User: An arginine in a loop of the Microbulbifer tail protein forms a salt bridge with a 74-residue minibinder. What surrounds it?

Target: MSKLSGRDVDAMIGSYRVNFDEASISIEDGTGATKTRGIPDGFLPGDVAASGEIKLNTGQFNIILQAAKEAGSFRGLPTFDLVFNAESSDEKLNIEAFDCKLSVTDLLNATQGNERLMHTITFEVTGREFVKVNGVSYLRPEEIERLN

Starting binder: SEEELAELEEFIDVMNLFRDLLEADYKEDGDEKILKIIKKYKKILKSAKKNIDGVTLKDVADLWNNFIAEINSQ

Predicted structure:
Amino acid sequence: MSKLSGRDVDAMIGSYRVNFDEASISIEDGTGATKTRGIPDGFLPGDVAASGEIKLNTGQFNIILQAAKEAGSFRGLPTFDLVFNAESSDEKLNIEAFDCKLSVTDLLNATQGNERLMHTITFEVTGREFVKVNGVSYLRPEEIERLN
Amino acid sequence: SEEELAELEEFIDVMNLFRDLLEADYKEDGDEKILKIIKKYKKILKSAKKNIDGVTLKDVADLWNNFIAEINSQ
């Protein structure tokens, strides 16, 4: 599955507006070999999952930390919706990922490039609406193949 | 440069805040291995801030990445 990414992406985490230099999402489709039962709330069956990364400078990372301080801990950060236009061909691909949860246990890497430090944080999509592409629920193979 | 020093100070302050928040997450769990790592880096960052003139952006990036690697190895 190709990664979908966008630049200069805003999100609301709690009451805080945060700007990401880059946001990306990868959708893991299960095999079609077995059918699985649906799980009613909050998490899709093991055949479909979505996760991604945000990349941001230290100042914006500090804003996320202020939201965490208000929430009482990093694990206490509220989920947020992520909306961006994917960088692809001339077609506009508007991506909506619902109820993204930042990961406490994944690496927050700081890298030096061009004399700036950038932080990378991973997230999981936890919303039952999952992902929409151009306002349509993910998740037909033909729609995914057009992104290539 | 003065811009470089300002970025270094901001990074160290942010790293300290993150460390404090992480401590809050793990204090309730009683995870002594994680808390020991947090305490170790509290002292390291305090020393780095006192001697900021001798610290580079690479040094603080390395400190951060080492901290995260230690946390994740638990």

Reply: That is the target's Arg75. Binder helix 1 reaches it along a target helix bearing Thr58, Phe61 and Leu65, while binder helix 3 meets the target's Leu107, Asn109 and Leu117. All structures and binding outcomes here are computed, not measured.

User: What does the binder substitution p.Glu10Phe do to affinity?

Reply: It raises predicted affinity, making this variant the incumbent, the design that new trials build on. Glutamate touches only the target's Thr58, whereas phenylalanine also covers Gly59 and Asn62, probably burying more of that helix's surface.

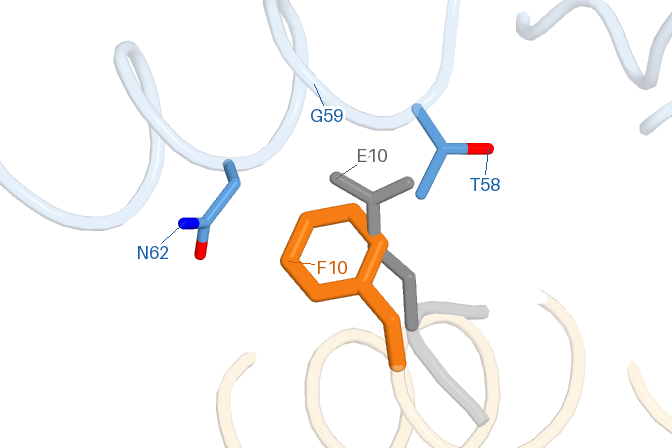
The p.Glu10Phe site, with the old side chain gray, the new one orange, and target Thr58, Gly59 and Asn62 blue. Throughout, dashed lines are the polar contacts of just the one model drawn; the text follows the consensus of the predictions, so the two can differ.

User: With p.Glu7Lys/p.Phe11Tyr/p.Phe18Asn, would the binder hold on more firmly?

Reply: No, less firmly in the prediction, so the incumbent stays. Binder Lys7 gains a backbone hydrogen bond to target Glu115, and binder Tyr11 keeps its predecessor's partners. Position 18, however, loses target Phe74 and Leu107. A small amide may suit that hydrophobic patch poorly, though its effect is not isolated.

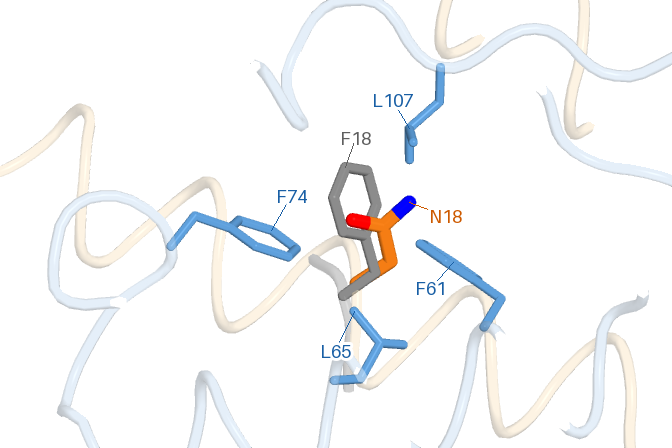
The p.Phe18Asn site with target Phe61, Leu65, Phe74 and Leu107.

User: Does p.Phe11Tyr/p.Leu17Tyr/p.Leu21Ala make a better or a worse binder?

Reply: A far worse one, as modelled. Binder Tyr17 adds contact with target Lys69, but Ala21 only grazes the target where leucine lay against its Leu65, Ala68, Lys69 and Ser73. That lost packing is a plausible cause.

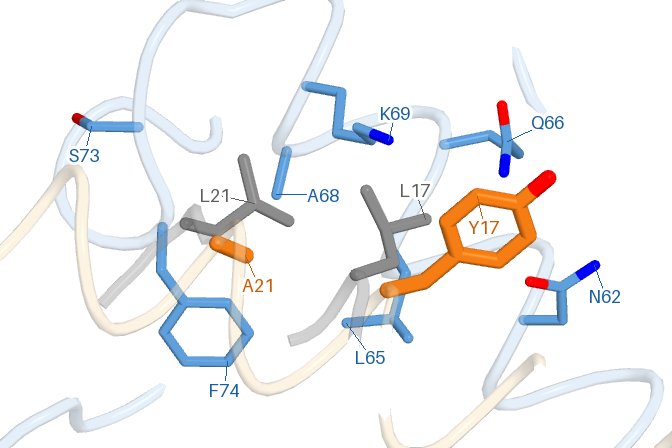
The p.Leu17Tyr/p.Leu21Ala sites with target Leu65, Ala68, Lys69 and Ser73.

User: Give me a call on p.Phe11Tyr/p.Ile68Thr: keep, cut, or indifferent?

Reply: Cut; predicted binding worsens. Position 11 still meets target Thr58 and Leu117, while the smaller, more polar threonine shifts from target Leu107 to Leu108. Binder Asp25 also loses hydrogen bonds to target Ser73 and Arg75, so the cost may be spread out.

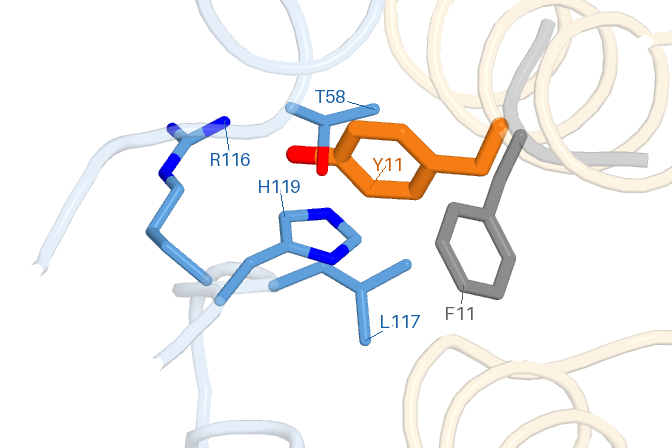
The p.Phe11Tyr site with target Thr58, Arg116, Leu117 and His119.

User: Does p.Phe10Asn gain or lose affinity against the incumbent?

Reply: It loses a great deal of predicted affinity. Asparagine merely brushes target Thr58 and gives up Gly59 and Asn62. As a lone substitution, it supports the idea that this spot rewards broad coverage despite its polar residues.

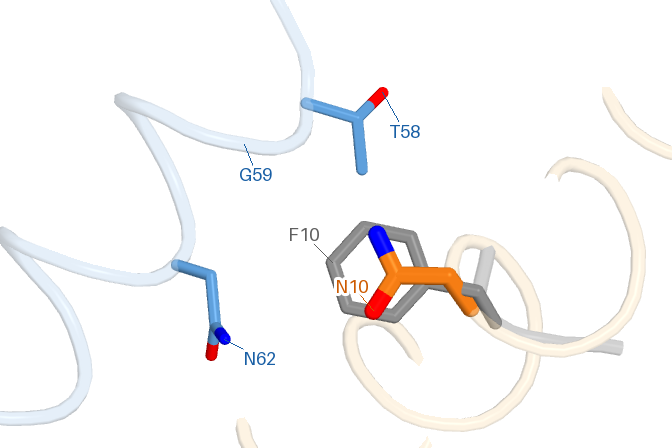
The p.Phe10Asn site with target Thr58, Gly59 and Asn62.

User: What does p.Val14Leu/p.Leu17Met do to affinity?

Reply: It sharply lowers computed affinity. Methionine keeps target Leu65, and the new leucine adds that residue to valine's partners, target Thr58, Phe61 and Asn62. Yet binder Phe10 loses target Gly59, so extra bulk at position 14 may disturb a close fit.

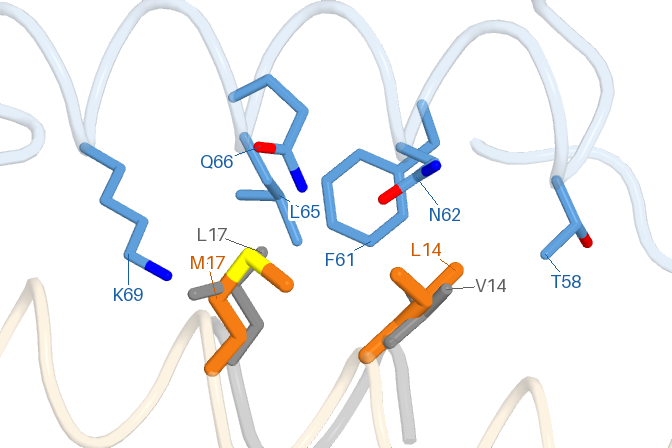
The p.Val14Leu/p.Leu17Met sites with target Thr58, Phe61, Asn62 and Leu65.

User: Would p.Phe11Tyr/p.Leu22Val give a firmer hold?

Reply: Yes, a firmer hold is predicted, and both substitutions carry forward. Tyrosine rests on target Thr58 and Leu117 as phenylalanine did, while valine drops a faint contact with target Val104. Binder Ala24 now meets target Ser73. These contacts do not clearly explain the gain, and tyrosine also appears in the losing combinations above.

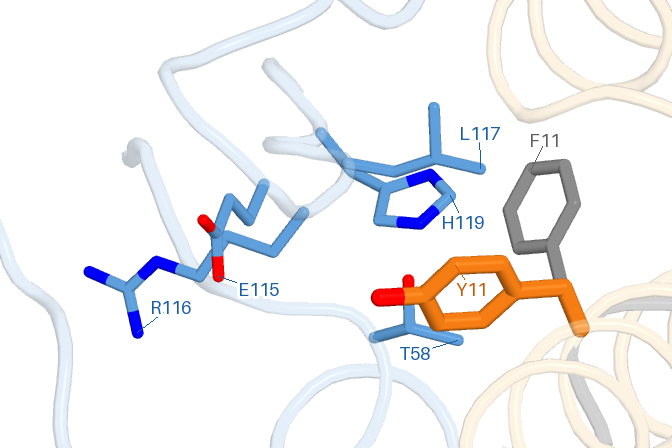
The p.Phe11Tyr site with target Thr58, Glu115, Arg116 and Leu117.

User: Is the binder better or worse with p.Tyr11Thr/p.Asn65Ser?

Reply: Worse, by prediction. Threonine scarcely reaches target Thr58 and Leu117, and serine loses asparagine's contact with target Asn109 and its hydrogen bond to the Ala110 backbone. Binder Leu57 and Trp64 shed contacts too. Both replacements may be too short.

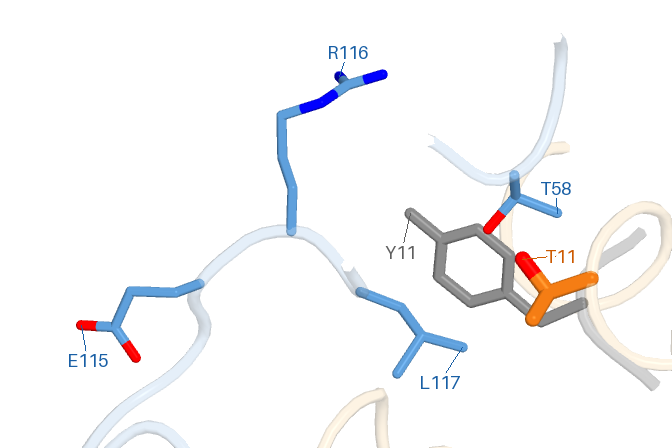
The p.Tyr11Thr site with target Thr58, Glu115, Arg116 and Leu117.

User: Keep, cut, or indifferent on p.Lys58Gln/p.Ile68Thr/p.Asn72Leu?

Reply: Cut; modelled binding weakens. On binder helix 3, position 58 stays marginal and Thr68 again trades target Leu107 for Leu108. Binder Leu72 lies against target Thr105 and Leu107, but cannot make asparagine's hydrogen bond to the Leu107 backbone. This trial cannot apportion the loss.

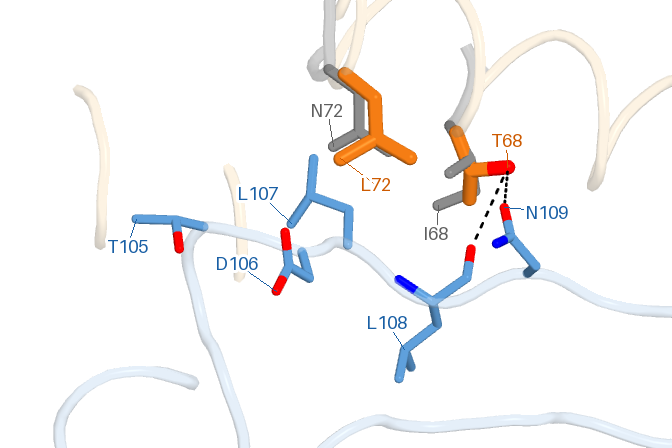
The p.Ile68Thr/p.Asn72Leu sites with target Thr105, Leu107 and Leu108.

User: Does p.Phe10Ala/p.Leu21Glu/p.Asp25Leu gain or lose affinity?

Reply: It is predicted to lose heavily. No reliable bound arrangement emerges, so the new contacts are unknown. The substitutions remove the ring covering target Thr58, put a charge where leucine met target Leu65 and Phe74, and remove the carboxylate bonded to target Ser73. Any of these could hurt.

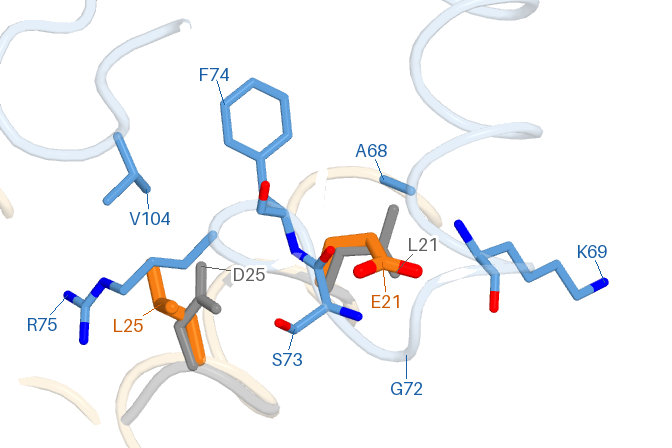
The p.Leu21Glu/p.Asp25Leu sites, overlaid on the incumbent's pose, with target Lys69, Ser73, Phe74 and Arg75.

User: How does p.Glu7Gln/p.Leu21Glu/p.Asp29Ser affect affinity?

Reply: Expected affinity falls steeply. Binder position 7 stays peripheral, but Glu21 retains only target Lys69 and Phe74, losing Leu65, Ala68 and Ser73. Serine forfeits the salt bridge to target Arg75, and binder Asp25 loses hydrogen bonds. The grip on that loop probably loosens.

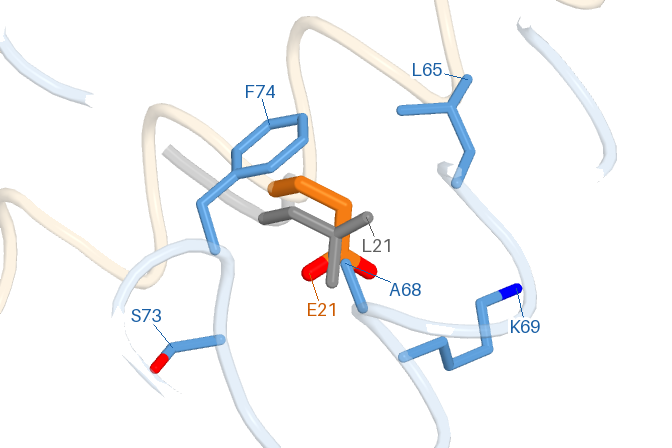
The p.Leu21Glu site with target Leu65, Ala68, Lys69, Ser73 and Phe74.

User: Would the binder hold more firmly with p.Glu7Thr/p.Phe18Leu?

Reply: No, about as firmly in the prediction, and the incumbent stays. Position 7 gives up only glancing contacts. Leucine loses target Leu107 but keeps Phe61, Leu65 and Phe74, suggesting that hydrophobic bulk matters more here than aromaticity.

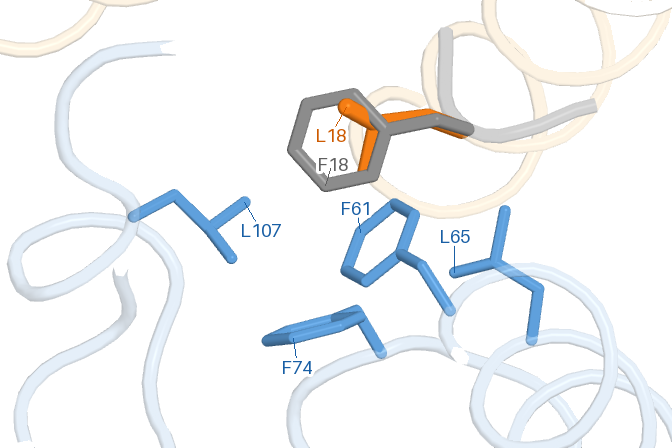
The p.Phe18Leu site with target Phe61, Leu65, Phe74 and Leu107.

User: Does p.Lys58Gln alone make a better or a worse binder?

Reply: A worse one, as computed. Both side chains just skim target Gln112, so the contacts offer no explanation. This substitution may therefore account for some of the loss in the earlier trial containing it.

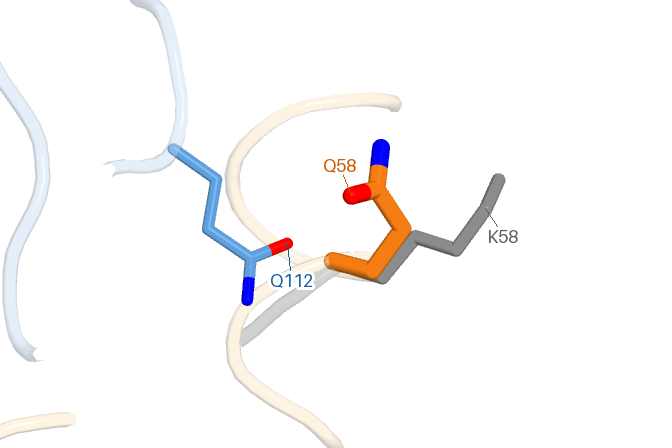
The p.Lys58Gln site with target Gln112.

User: What is your call on p.Asp20Ser/p.Leu21Val/p.Trp64Tyr?

Reply: Keep; predicted binding improves, and all three join the incumbent. Position 20 has no lasting target contact either way. Valine releases target Leu65 but holds Ala68, Lys69, Ser73 and Phe74, adding a backbone-to-backbone hydrogen bond with Phe74. Tyrosine keeps target Phe61, Asn109 and His119 and exchanges Ala110 for Leu117. Smaller side chains may seat the binder more closely, but none earns the credit alone.

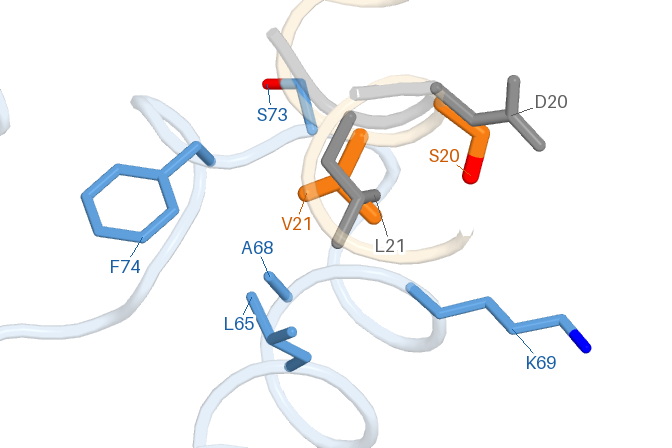
The p.Asp20Ser/p.Leu21Val sites with target Leu65, Ala68, Lys69, Ser73 and Phe74.

User: Does p.Val21Asp gain or lose affinity against that incumbent?

Reply: It loses much of its predicted affinity, and the variant cannot be placed on the target with confidence. Aspartate is close to valine in size, so the likely cost is burying a charge beside target Ala68 and Phe74.

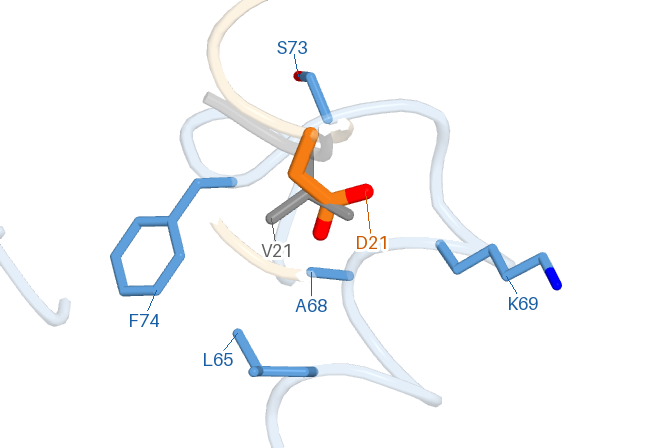
The p.Val21Asp site, overlaid on the incumbent's pose, with target Ala68, Lys69, Ser73 and Phe74.

User: What does p.Asp25Thr do to affinity?

Reply: Nothing meaningful; modelled affinity holds steady, and aspartate stays. Threonine loses the hydrogen bond to target Ser73, but the position still bonds to target Phe74 and Arg75. A negative charge seems dispensable here.

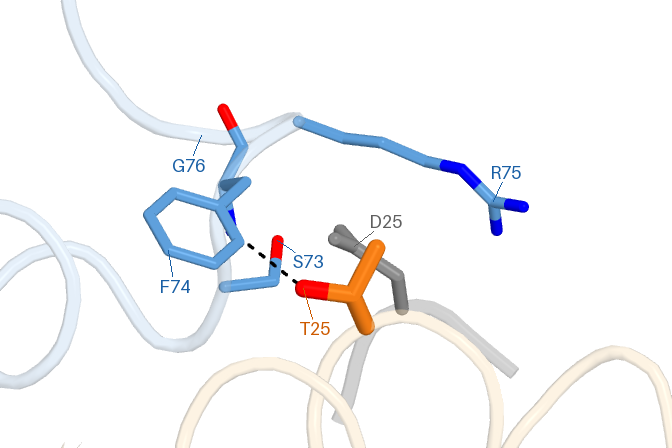
The p.Asp25Thr site with target Ser73, Phe74, Arg75 and Gly76.

User: Would p.Phe18Met/p.Val22Ile/p.Asp25Trp hold the target more firmly?

Reply: No, far less firmly by prediction, with no dependable pose to inspect. Methionine replaces the ring against target Phe61, isoleucine enlarges a residue without steady contact, and tryptophan replaces a small hydrogen-bonding partner of the target's Arg75 loop. Crowding at that loop is plausible but unproven.

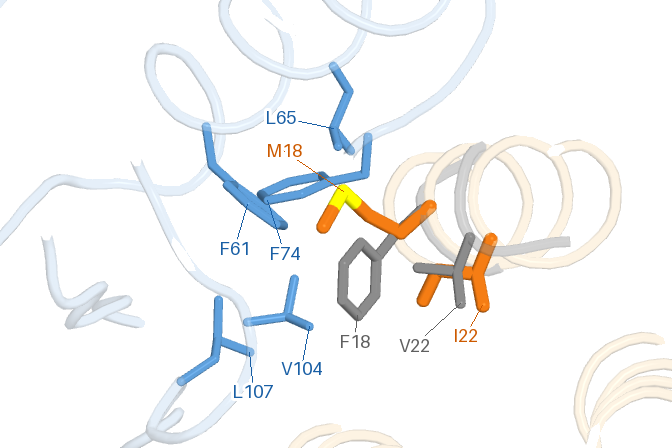
The p.Phe18Met/p.Val22Ile sites, overlaid on the incumbent's pose, with target Phe61, Leu65, Phe74, Val104 and Leu107.

User: Which design is best overall?

Reply: The incumbent carrying p.Glu10Phe/p.Phe11Tyr/p.Asp20Ser/p.Leu21Val/p.Leu22Val/p.Trp64Tyr. It is predicted to bind far better than the start, with a confidently modelled interface.

Final binder: SEEELAELEFYIDVMNLFRSVVEADYKEDGDEKILKIIKKYKKILKSAKKNIDGVTLKDVADLYNNFIAEINSQ

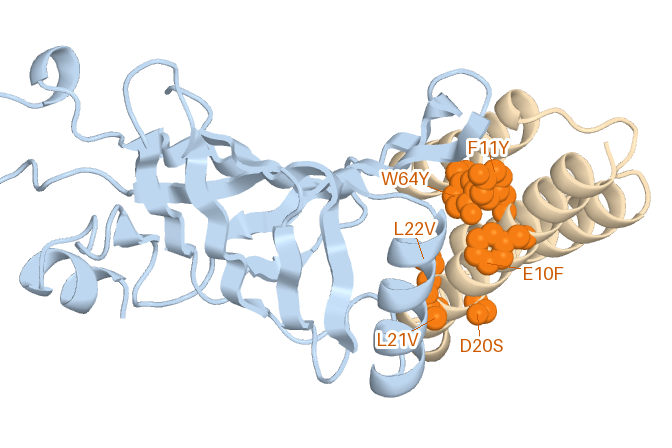
The whole final complex, with the target pale blue, the binder pale orange, and side chains that differ from the start as orange spheres.

User: What does this target want from a binder?

Reply: The predictions favor a hydrophobic face on binder helix 1. Phe10, covering target Thr58, Gly59 and Asn62, has the clearest support. Beside it, binder Tyr11 spans target Thr58 and Leu117, hydrogen-bonding to the latter's backbone in the final model. Binder Val14, Leu17 and a sizeable hydrophobe at 18 cover the patch around target Phe61 and Leu65. Facing the target's Arg75 loop, the preference is for valine or leucine at 21 and a small hydrogen-bonding residue, aspartate or threonine, at 25.

On binder helix 3, the predictions favor an aromatic residue at 64 and retaining Lys58, Asn65, Ile68 and Asn72, although only Lys58 is tested alone. They disfavor small residues at 10 and negative charge at 21. Less certainly, because the substitutions come in groups, they also disfavor a short side chain at 11, a polar one at 18, alanine at 21, and added bulk at 14 or 25.